User: The target is a bacterial transcriptional regulator of the ArsR family, and the binder is a nanobody. Where do they meet?

Target sequence: MEHKNATHALAALGHATRLSIFRLLVQAGSGGKLAGDIAQSLSLPGATLSFHLKELLAAGLITAEQRGRTICYRAEFEAMSSLVAYLTENCCADEQACERPAGC

Starting nanobody: EVQLLESGGGLVQPGGSLRLSCAASGFDIDTGAMSWVRQAPGKGPEWVSGINGVVDKTYYARSVKGRFTISRDNSKNTLYLQMNSLRAEDTAVYYCARGAFRLGYYDDDEDFDYRGQGTLVTVSS

Co-folded model of the target and the binder:
């Protein structure tokens, strides 16, 4: 994962409604959720939900599958795992340079 | 500004192959999802294929699965659609689209945010 991917993903999750949607889909796992179920769980108007789902889809954080006349949404766990790995990579890399520098 | 430019369309015989290109500017195609959408004469837009650029996952409509392959070249900021075993029903204007990763037919033009002008593919004897 590159810095630009991480920035885009974090911007997409940096909204209270989108974060709630994403966590709901993470909890649902591989089974996912229908748009109607998401809207009901979060008490969201359909147009509001549709807007936020499009933002999450554009960021690659969720996927959609058409099931007859309905759409099933799922979290893309590999994208989230990559984001977390990027945020924590090279942890503590500068500790070996100095344990207790003066003034720092 | 976001710009998408499709190319590579043309006339091809049934069973033939074409590769479409979509040159993107104003954003990086690997930061999120990209799609190919087509519109046949007298029909509404139909989603064809999508790619999640973050994890390199690809998705296909049932009508094209096994015949079409979506790919990208990040160094050229370009999306591709390799179309094999073309049929008359594949005749359409093909568009690339940013983030409009919806399966099935689109029902209005708001779902085509950030699309190009399209490239015509005609499959005829």
């Amino acid at each position: 994962m590159e810095h630009k991917n991480a920035t885009h993903a974090l911007a997409a999750l940096g909204h209270a409604t989108r974060l709630s949607i994403f966590r709901l889909l993470v909890q649902a796992g591989s089974g996912g959720k229908l748009a109607g179920d998401i809207a009901q769980s979060l008490s969201l108007p359909g147009a509001t939900l549709s807007f936020h789902l499009k933002e999450l889809l554009a960021a690659g954080l969720i996927t959609a599958e058409q099931r007859g006349r309905t759409i099933c949404y799922r979290a893309e766990f590999e994208a989230m795992s990559s984001l977390v790995a990027y945020l924590t990579e090279n942890c503590c890399a500068d500790e070996q340079a100095c344990e207790r520098p003066a003034g720092c | 500004e976001v710009q998408l430019l499709e190319s590579g369309g043309g006339l091809v015989q049934p069973g033939g192959s074409l590769r479409l290109s979509c040159a993107a500017s104003g954003f990086d195609i690997d930061t999120g999802a990209m799609s190919w959408v087509r519109q046949a004469p007298g029909k509404g837009p139909e989603w064809v294929s999508g790619i999640n650029g973050v994890v390199d996952k690809t998705y296909y409509a049932r009508s094209v699965k096994g015949r079409f392959t979506i790919s990208r070249d990040n160094s050229k900021n370009t999306l591709y659609l390799q179309m094999n075993s073309l049929r008359a029903e594949d005749t359409a204007v093909y568009y690339c689209a940013r983030g409009a990763f919806r399966l099935g037919y689109y029902d209005d033009d708001e779902d085509f945010d950030y699309r190009g002008q399209g490239t015509l593919v005609t499959v005829s004897s």

Expert: The site spans helical target residues, including Lys4, His8, Ala58 and Glu78, and strand residues such as Ile62 to Gln66, Ile71 and Tyr73. Numbering runs sequentially along each chain, without an antibody scheme. All structures and outcomes here are computed predictions, not experimental measurements.

User: What happens with valine in place of the binder's Asp111?

Expert: This CDR3 aspartate forms a salt bridge with target Lys54. The swap is a large predicted gain and gives the new working design. Valine rests against target Ile71, while binder Ala100 reaches target Thr63 and binder Tyr106 hydrogen-bonds to the target's Ala64 backbone. A nonpolar side chain probably helps seat the loop against the strands.

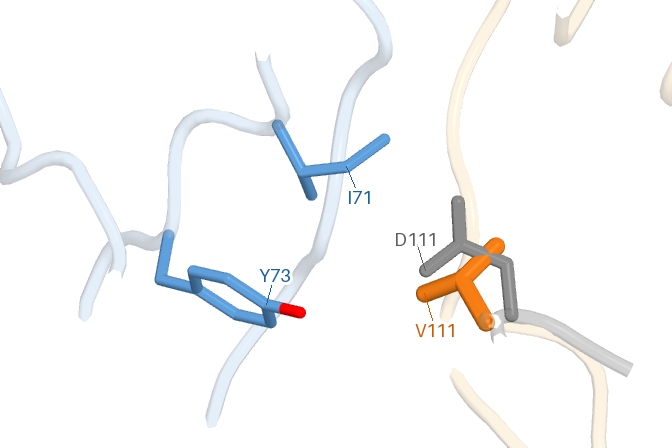
Valine (orange) in place of Asp111 (gray, old binder overlaid on the new pose), with target Ile71 and Tyr73 in blue. Throughout, dashed lines are the polar contacts of just the one model drawn; the description keeps to bonds found in a majority of the models.

User: And arginine in place of Leu103?

Expert: The leucine, also in CDR3, only grazes target Glu65. Arginine is computed to be favorable and joins the working design. It just brushes target Glu65 and Gln66, so contacts explain little; removing an exposed greasy group may be the benefit.

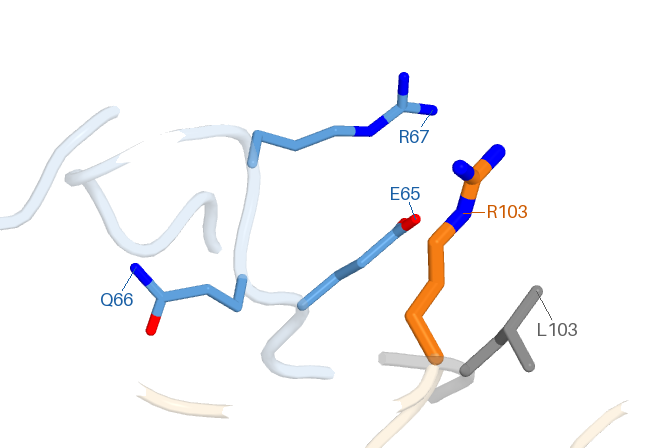
Arginine in place of Leu103, with target Glu65, Gln66 and Arg67.

User: What about aspartate in place of Gly32, in CDR1?

Expert: Glycine lightly touches target His8, Ala58 and Ala59. This swap is expected to hurt. Although aspartate hydrogen-bonds to His8 and leans on Ala58, tucking a charge into that space may cost more than the contacts repay.

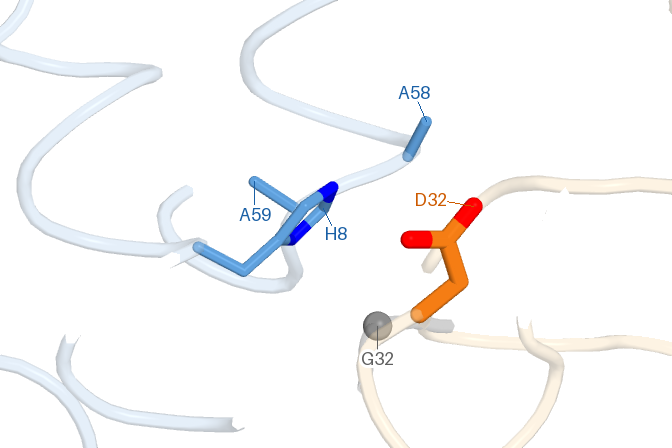
Aspartate in place of Gly32, with target His8, Ala58 and Ala59.

User: How does alanine in place of Tyr106 fare?

Expert: This CDR3 tyrosine hydrogen-bonds to the target's Ala64 backbone and lies against its Glu65, Gln66 and Ile71. The predicted loss is large. Alanine keeps only a faint touch on Gln66, and a new backbone bond from binder Arg103 to that residue apparently cannot replace the ring and hydroxyl.

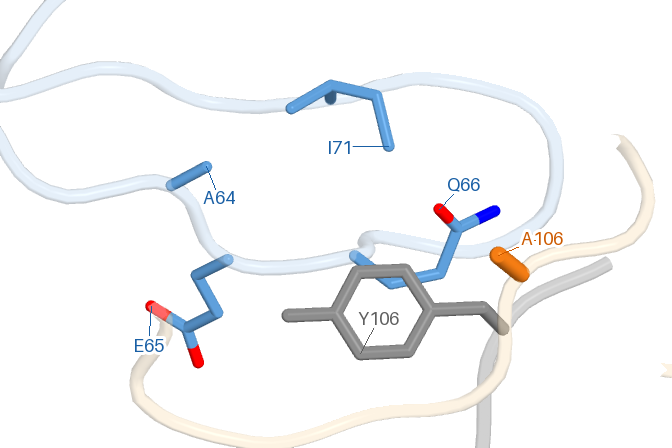
Alanine in place of Tyr106, with target Ala64, Glu65, Gln66 and Ile71.

User: Suppose one step puts asparagine in place of Thr31, methionine in place of Val55 and tyrosine in place of Arg103?

Expert: Thr31 in CDR1 contacts target Lys4, Asn5 and His8; Val55 in CDR2 sits on target Glu78 and Ala79; Arg103 skims the strand. Together the swaps are computed to be unfavorable. On the target, asparagine bonds to Asn5 but leaves Lys4, methionine adds Glu76, and tyrosine meets Glu65, which binder Arg102 releases. No single swap can be blamed.

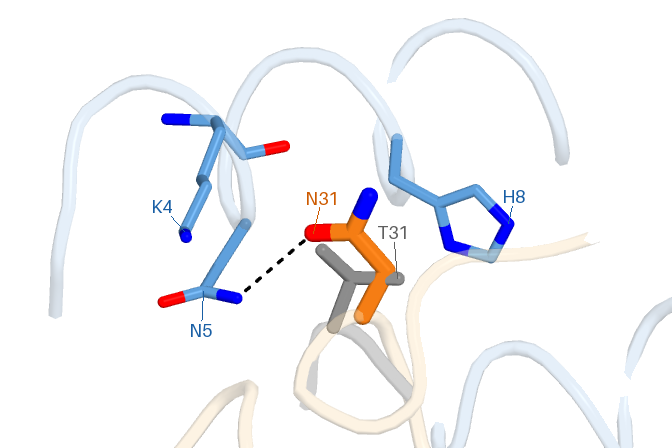
Asparagine in place of Thr31, with target Lys4, Asn5 and His8.

User: What does leucine in place of Arg102 do?

Expert: This CDR3 arginine lies along target Thr63 and Glu65, pairs backbones with Ala64 and forms a salt bridge with Glu76. Leucine is predicted to be harmful. It keeps everything except the salt bridge, suggesting that this charged patch prefers a polar partner.

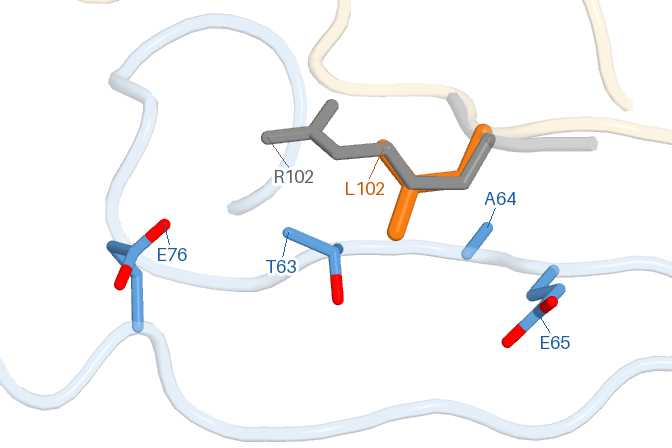
Leucine in place of Arg102, with target Thr63, Ala64, Glu65 and Glu76.

User: And arginine in place of Gly99?

Expert: Gly99, in CDR3, makes slight contact with target Leu57 and Ala58. The swap is expected to hurt badly. No reliable pose emerges, so there are no contacts to interpret, but there may simply be no room for arginine.

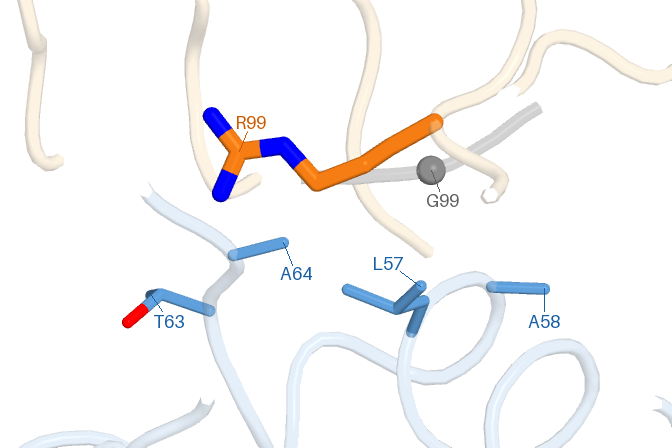
Arginine in place of Gly99, with target Leu57, Ala58, Thr63 and Ala64.

User: Next door, what about tyrosine in place of Arg98?

Expert: Arginine makes a salt bridge with target Glu55 and rests on Ala58. Replacing it is computed to be strongly unfavorable. Tyrosine only skims target His8 and Ala58, and although contacts appear elsewhere, binder Ala100 loses its backbone bonds to target Leu57 and Ala64. The charge pair probably anchors the base of CDR3.

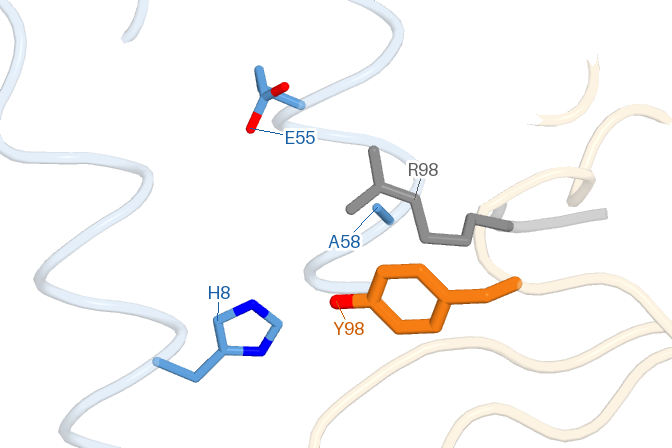
Tyrosine in place of Arg98, with target His8, Glu55 and Ala58.

User: How about isoleucine in place of Arg103?

Expert: Arginine hardly touches target Glu65 and Gln66. This step is a predicted loss. Isoleucine touches them just as lightly, and binder Tyr106 slips off Glu65. That fits the idea that hydrophobic side chains are poorly placed here.

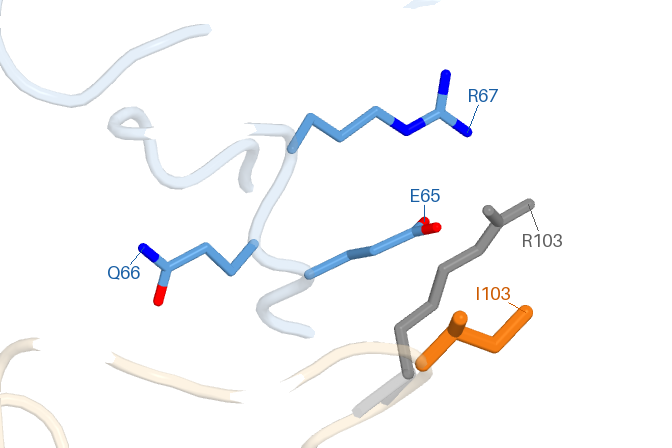
Isoleucine in place of Arg103, with target Glu65, Gln66 and Arg67.

User: What comes of valine in place of Ala100, glutamine in place of Arg102 and glycine in place of Arg103?

Expert: Ala100 pairs backbones with target Leu57 and Ala64 and touches Thr63. Arg102 holds the target's strand and Glu76, while Arg103 grazes that strand. The combination is predicted to be helpful, and all three enter the working design. Valine makes only light contacts, and glycine no lasting ones. Glutamine keeps target Ala64 and Glu65 and hydrogen-bonds to Arg74. Binder Thr31 gains a bond to target His8, and binder Asp107 settles against target Gln66. The loop may fit better overall, but the credit cannot be divided.

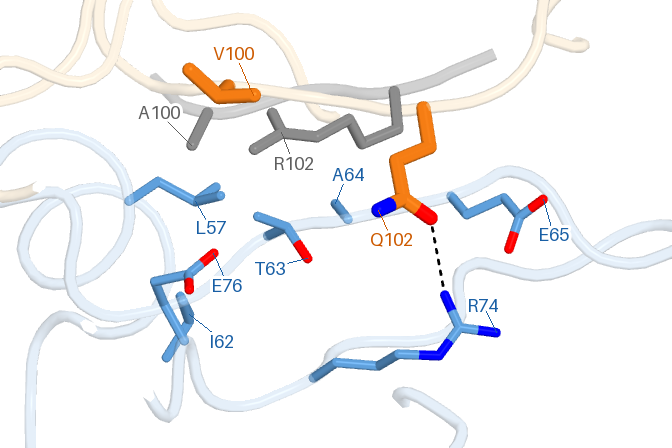
Glutamine in place of Arg102 and valine in place of Ala100, with target Leu57, Ile62 to Glu65, Arg74 and Glu76.

User: And threonine in place of Tyr105, valine in place of Tyr106 and proline in place of Phe112?

Expert: Within CDR3, Tyr105 brushes target Gln66, Tyr106 spans the target's strands, and Phe112 grazes target Lys54. A large predicted loss follows. Threonine and valine make backbone hydrogen bonds with Gln66, proline has no stable partner, and binder Gln102 loses target Arg74. Removing the Tyr106 ring plausibly contributes, though the other swaps may too.

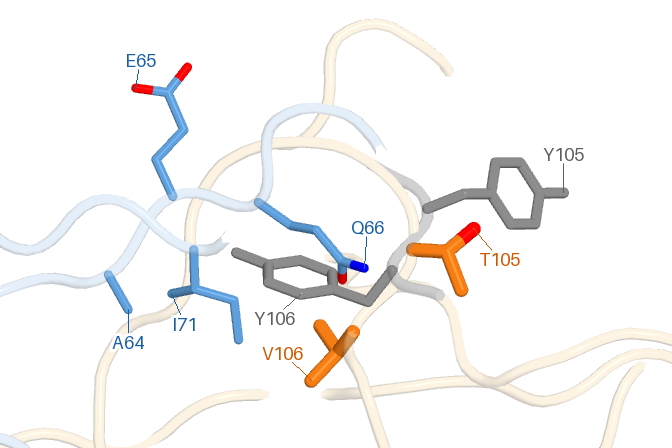
Valine in place of Tyr106 and threonine in place of Tyr105, with target Ala64 to Gln66 and Ile71.

User: What about aspartate in place of Tyr106, alone?

Expert: The tyrosine contacts target Ala64 to Gln66 and Ile71. Aspartate is predicted to be very harmful. It finds no lasting contact, binder Gln102 loses its bond to target Arg74, and binder Asp107 its bonds to target Gln66. The ring seems to position its neighbours as well.

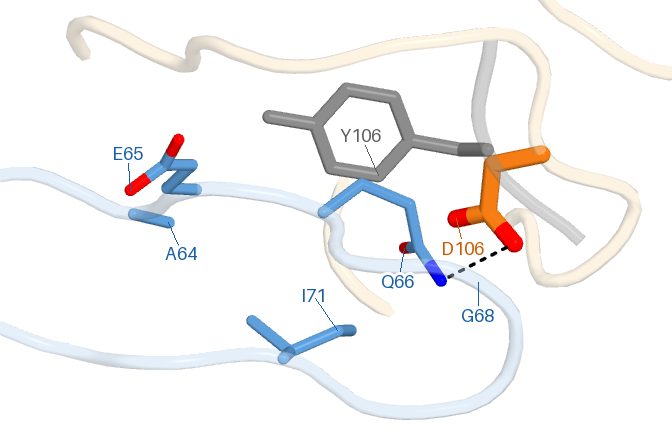
Aspartate in place of Tyr106, with target Ala64 to Gln66, Gly68 and Ile71.

User: In CDR1, how does alanine in place of Asp30 do?

Expert: Aspartate has a salt bridge to target Lys4 and a backbone hydrogen bond with Asn5. The swap is predicted to be harmless, with no gain, and is not carried forward. Alanine keeps only the backbone bond, so the salt bridge appears dispensable.

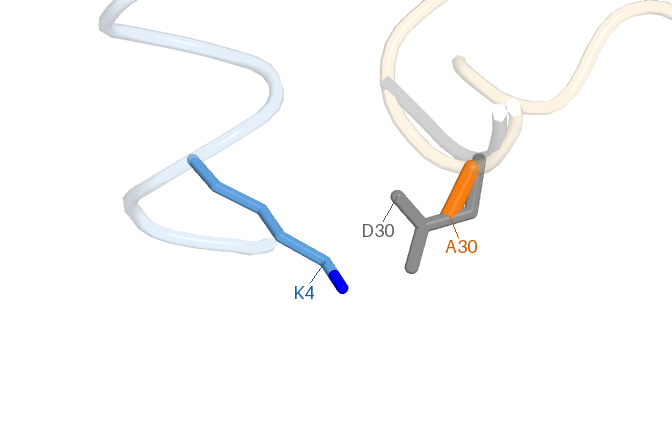
Alanine in place of Asp30, with target Lys4.

User: What of glutamine in place of Asn52, aspartate in place of Gln102 and phenylalanine in place of Glu110?

Expert: Asn52 in CDR2 bonds to the target's Gly60 backbone. In CDR3, Gln102 contacts target Ala64, Glu65 and Arg74, and Glu110 has a backbone bond with target Lys54. The step is computed to be highly unfavorable. Those partners all remain, and phenylalanine adds target Ser50. Aspartate forms a salt bridge with Arg74 but sits near negative Glu65, so repulsion is one possible cause, not isolated here.

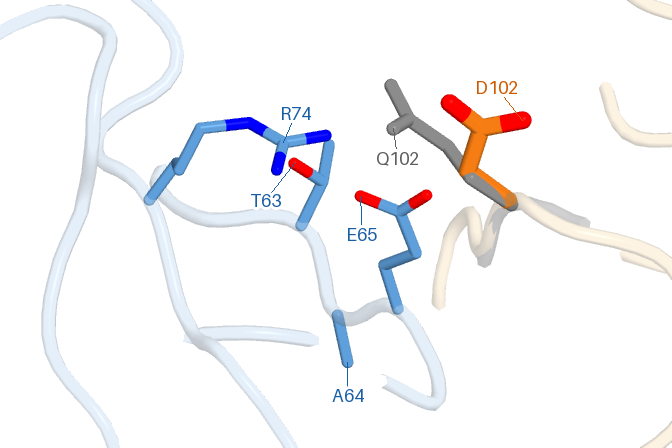
Aspartate in place of Gln102, with target Thr63, Ala64, Glu65 and Arg74.

User: And proline in place of Gly53?

Expert: This CDR2 glycine just reaches target Asn5. The prediction is essentially unchanged, and the working design keeps glycine. Proline grazes Asn5 too. Binder Asp30 and Thr31 lose their backbone bonds to it, perhaps offset by new packing, such as binder Phe27 on target Ala58.

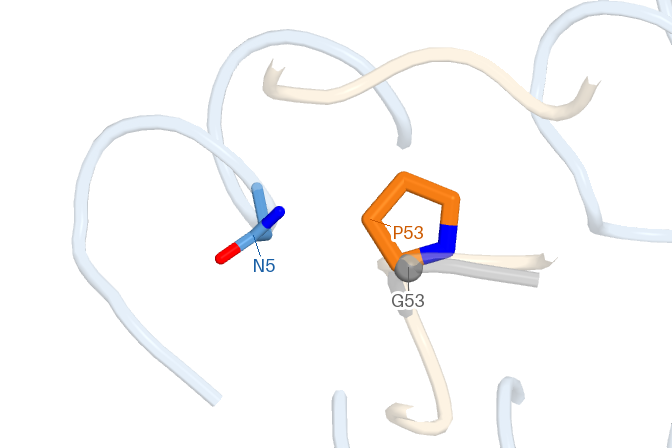
Proline in place of Gly53, with target Asn5.

User: What happens with lysine in place of Val55?

Expert: Valine sits against target Glu78 and Ala79. Lysine is expected to hurt. Despite the nearby acidic residues, it holds no consistent contact, so nonpolar packing probably matters more here than opposite charge.

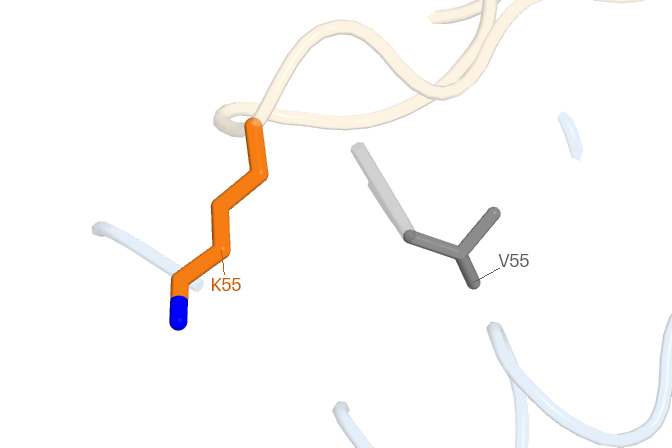
Lysine in place of Val55, with the old binder overlaid on the new pose and no target residue near enough to draw.

User: How about isoleucine in place of Ala33?

Expert: This CDR1 alanine pairs its backbone with that of target Ala58. The result is a large predicted loss, with no trustworthy pose to inspect. A bulky branched side chain may keep the two backbones apart.

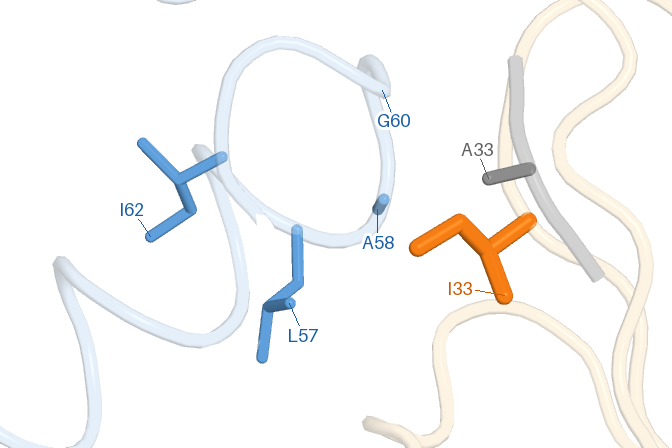
Isoleucine in place of Ala33, with target Leu57, Ala58, Gly60 and Ile62.

User: And serine in place of Asn52, isoleucine in place of Val55 and aspartate in place of Tyr106?

Expert: Asn52 bonds to target Gly60, Val55 meets target Glu78 and Ala79, and Tyr106 covers the target's strands. This set is expected to hurt greatly. Serine loses contact, isoleucine adds target Glu76, and aspartate forms a salt bridge with target Arg69. That aspartate alone gives a large predicted loss, so little can be concluded about the other two.

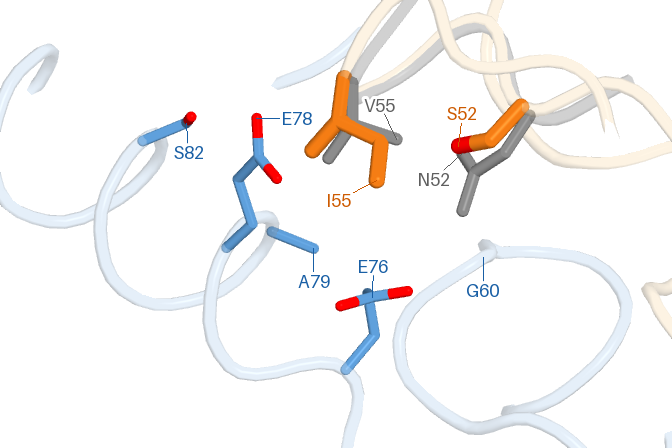
Isoleucine in place of Val55 and serine in place of Asn52, with target Gly60, Glu76, Glu78, Ala79 and Ser82.

User: What about aspartate in place of Thr31, lysine in place of Arg98 and histidine in place of Tyr106?

Expert: Thr31 contacts target Lys4, Asn5 and His8; Arg98 holds target Glu55 and Ala58; Tyr106 lies across the strands. The step is predicted to be very harmful. Aspartate retains only His8, lysine keeps Ala58 without the Glu55 salt bridge, and histidine makes no stable contact. Similar charge or ring character apparently does not ensure the same contacts, though each swap's share is unknown.

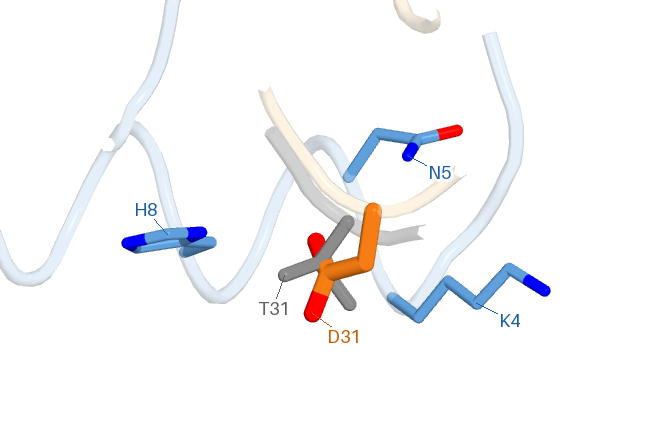
Aspartate in place of Thr31, with target Lys4, Asn5 and His8.

User: Which design comes out best overall?

Expert: It has valine in place of Ala100, glutamine in place of Arg102, glycine in place of Leu103 and valine in place of Asp111. It is a large predicted gain over the start, with a confidently modelled interface.

Its sequence: EVQLLESGGGLVQPGGSLRLSCAASGFDIDTGAMSWVRQAPGKGPEWVSGINGVVDKTYYARSVKGRFTISRDNSKNTLYLQMNSLRAEDTAVYYCARGVFQGGYYDDDEVFDYRGQGTLVTVSS

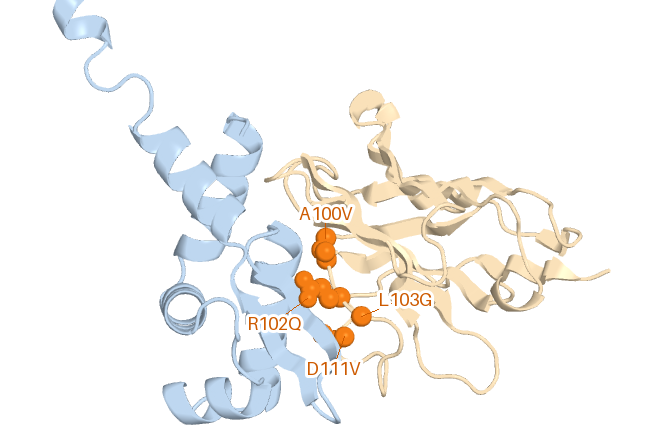
The final complex, with the target pale blue, the binder pale orange and side chains that differ from the start as orange spheres.

User: So what does this target want from a binder?

Expert: The predictions favor a CDR3 fitted against the target's strands. Binder position 106 calls for tyrosine, bonding to the target's Ala64 backbone and covering its Glu65, Gln66 and Ile71. Nonpolar valine at 111 suits target Ile71 and Tyr73, and arginine at 98 reaches target Glu55. Position 102 appears to prefer a polar, nonacidic side chain. In CDR2, valine at 55 supplies packing against target Glu78 and Ala79.

They also favor keeping binder Gly32, Ala33 and Gly99 small, while alanine at 30 and proline at 53 are tolerated. They argue against hydrophobic side chains at binder positions 102 and 103, lysine at 55, aspartate at 111, and giving up the binder's Tyr106 or Arg98.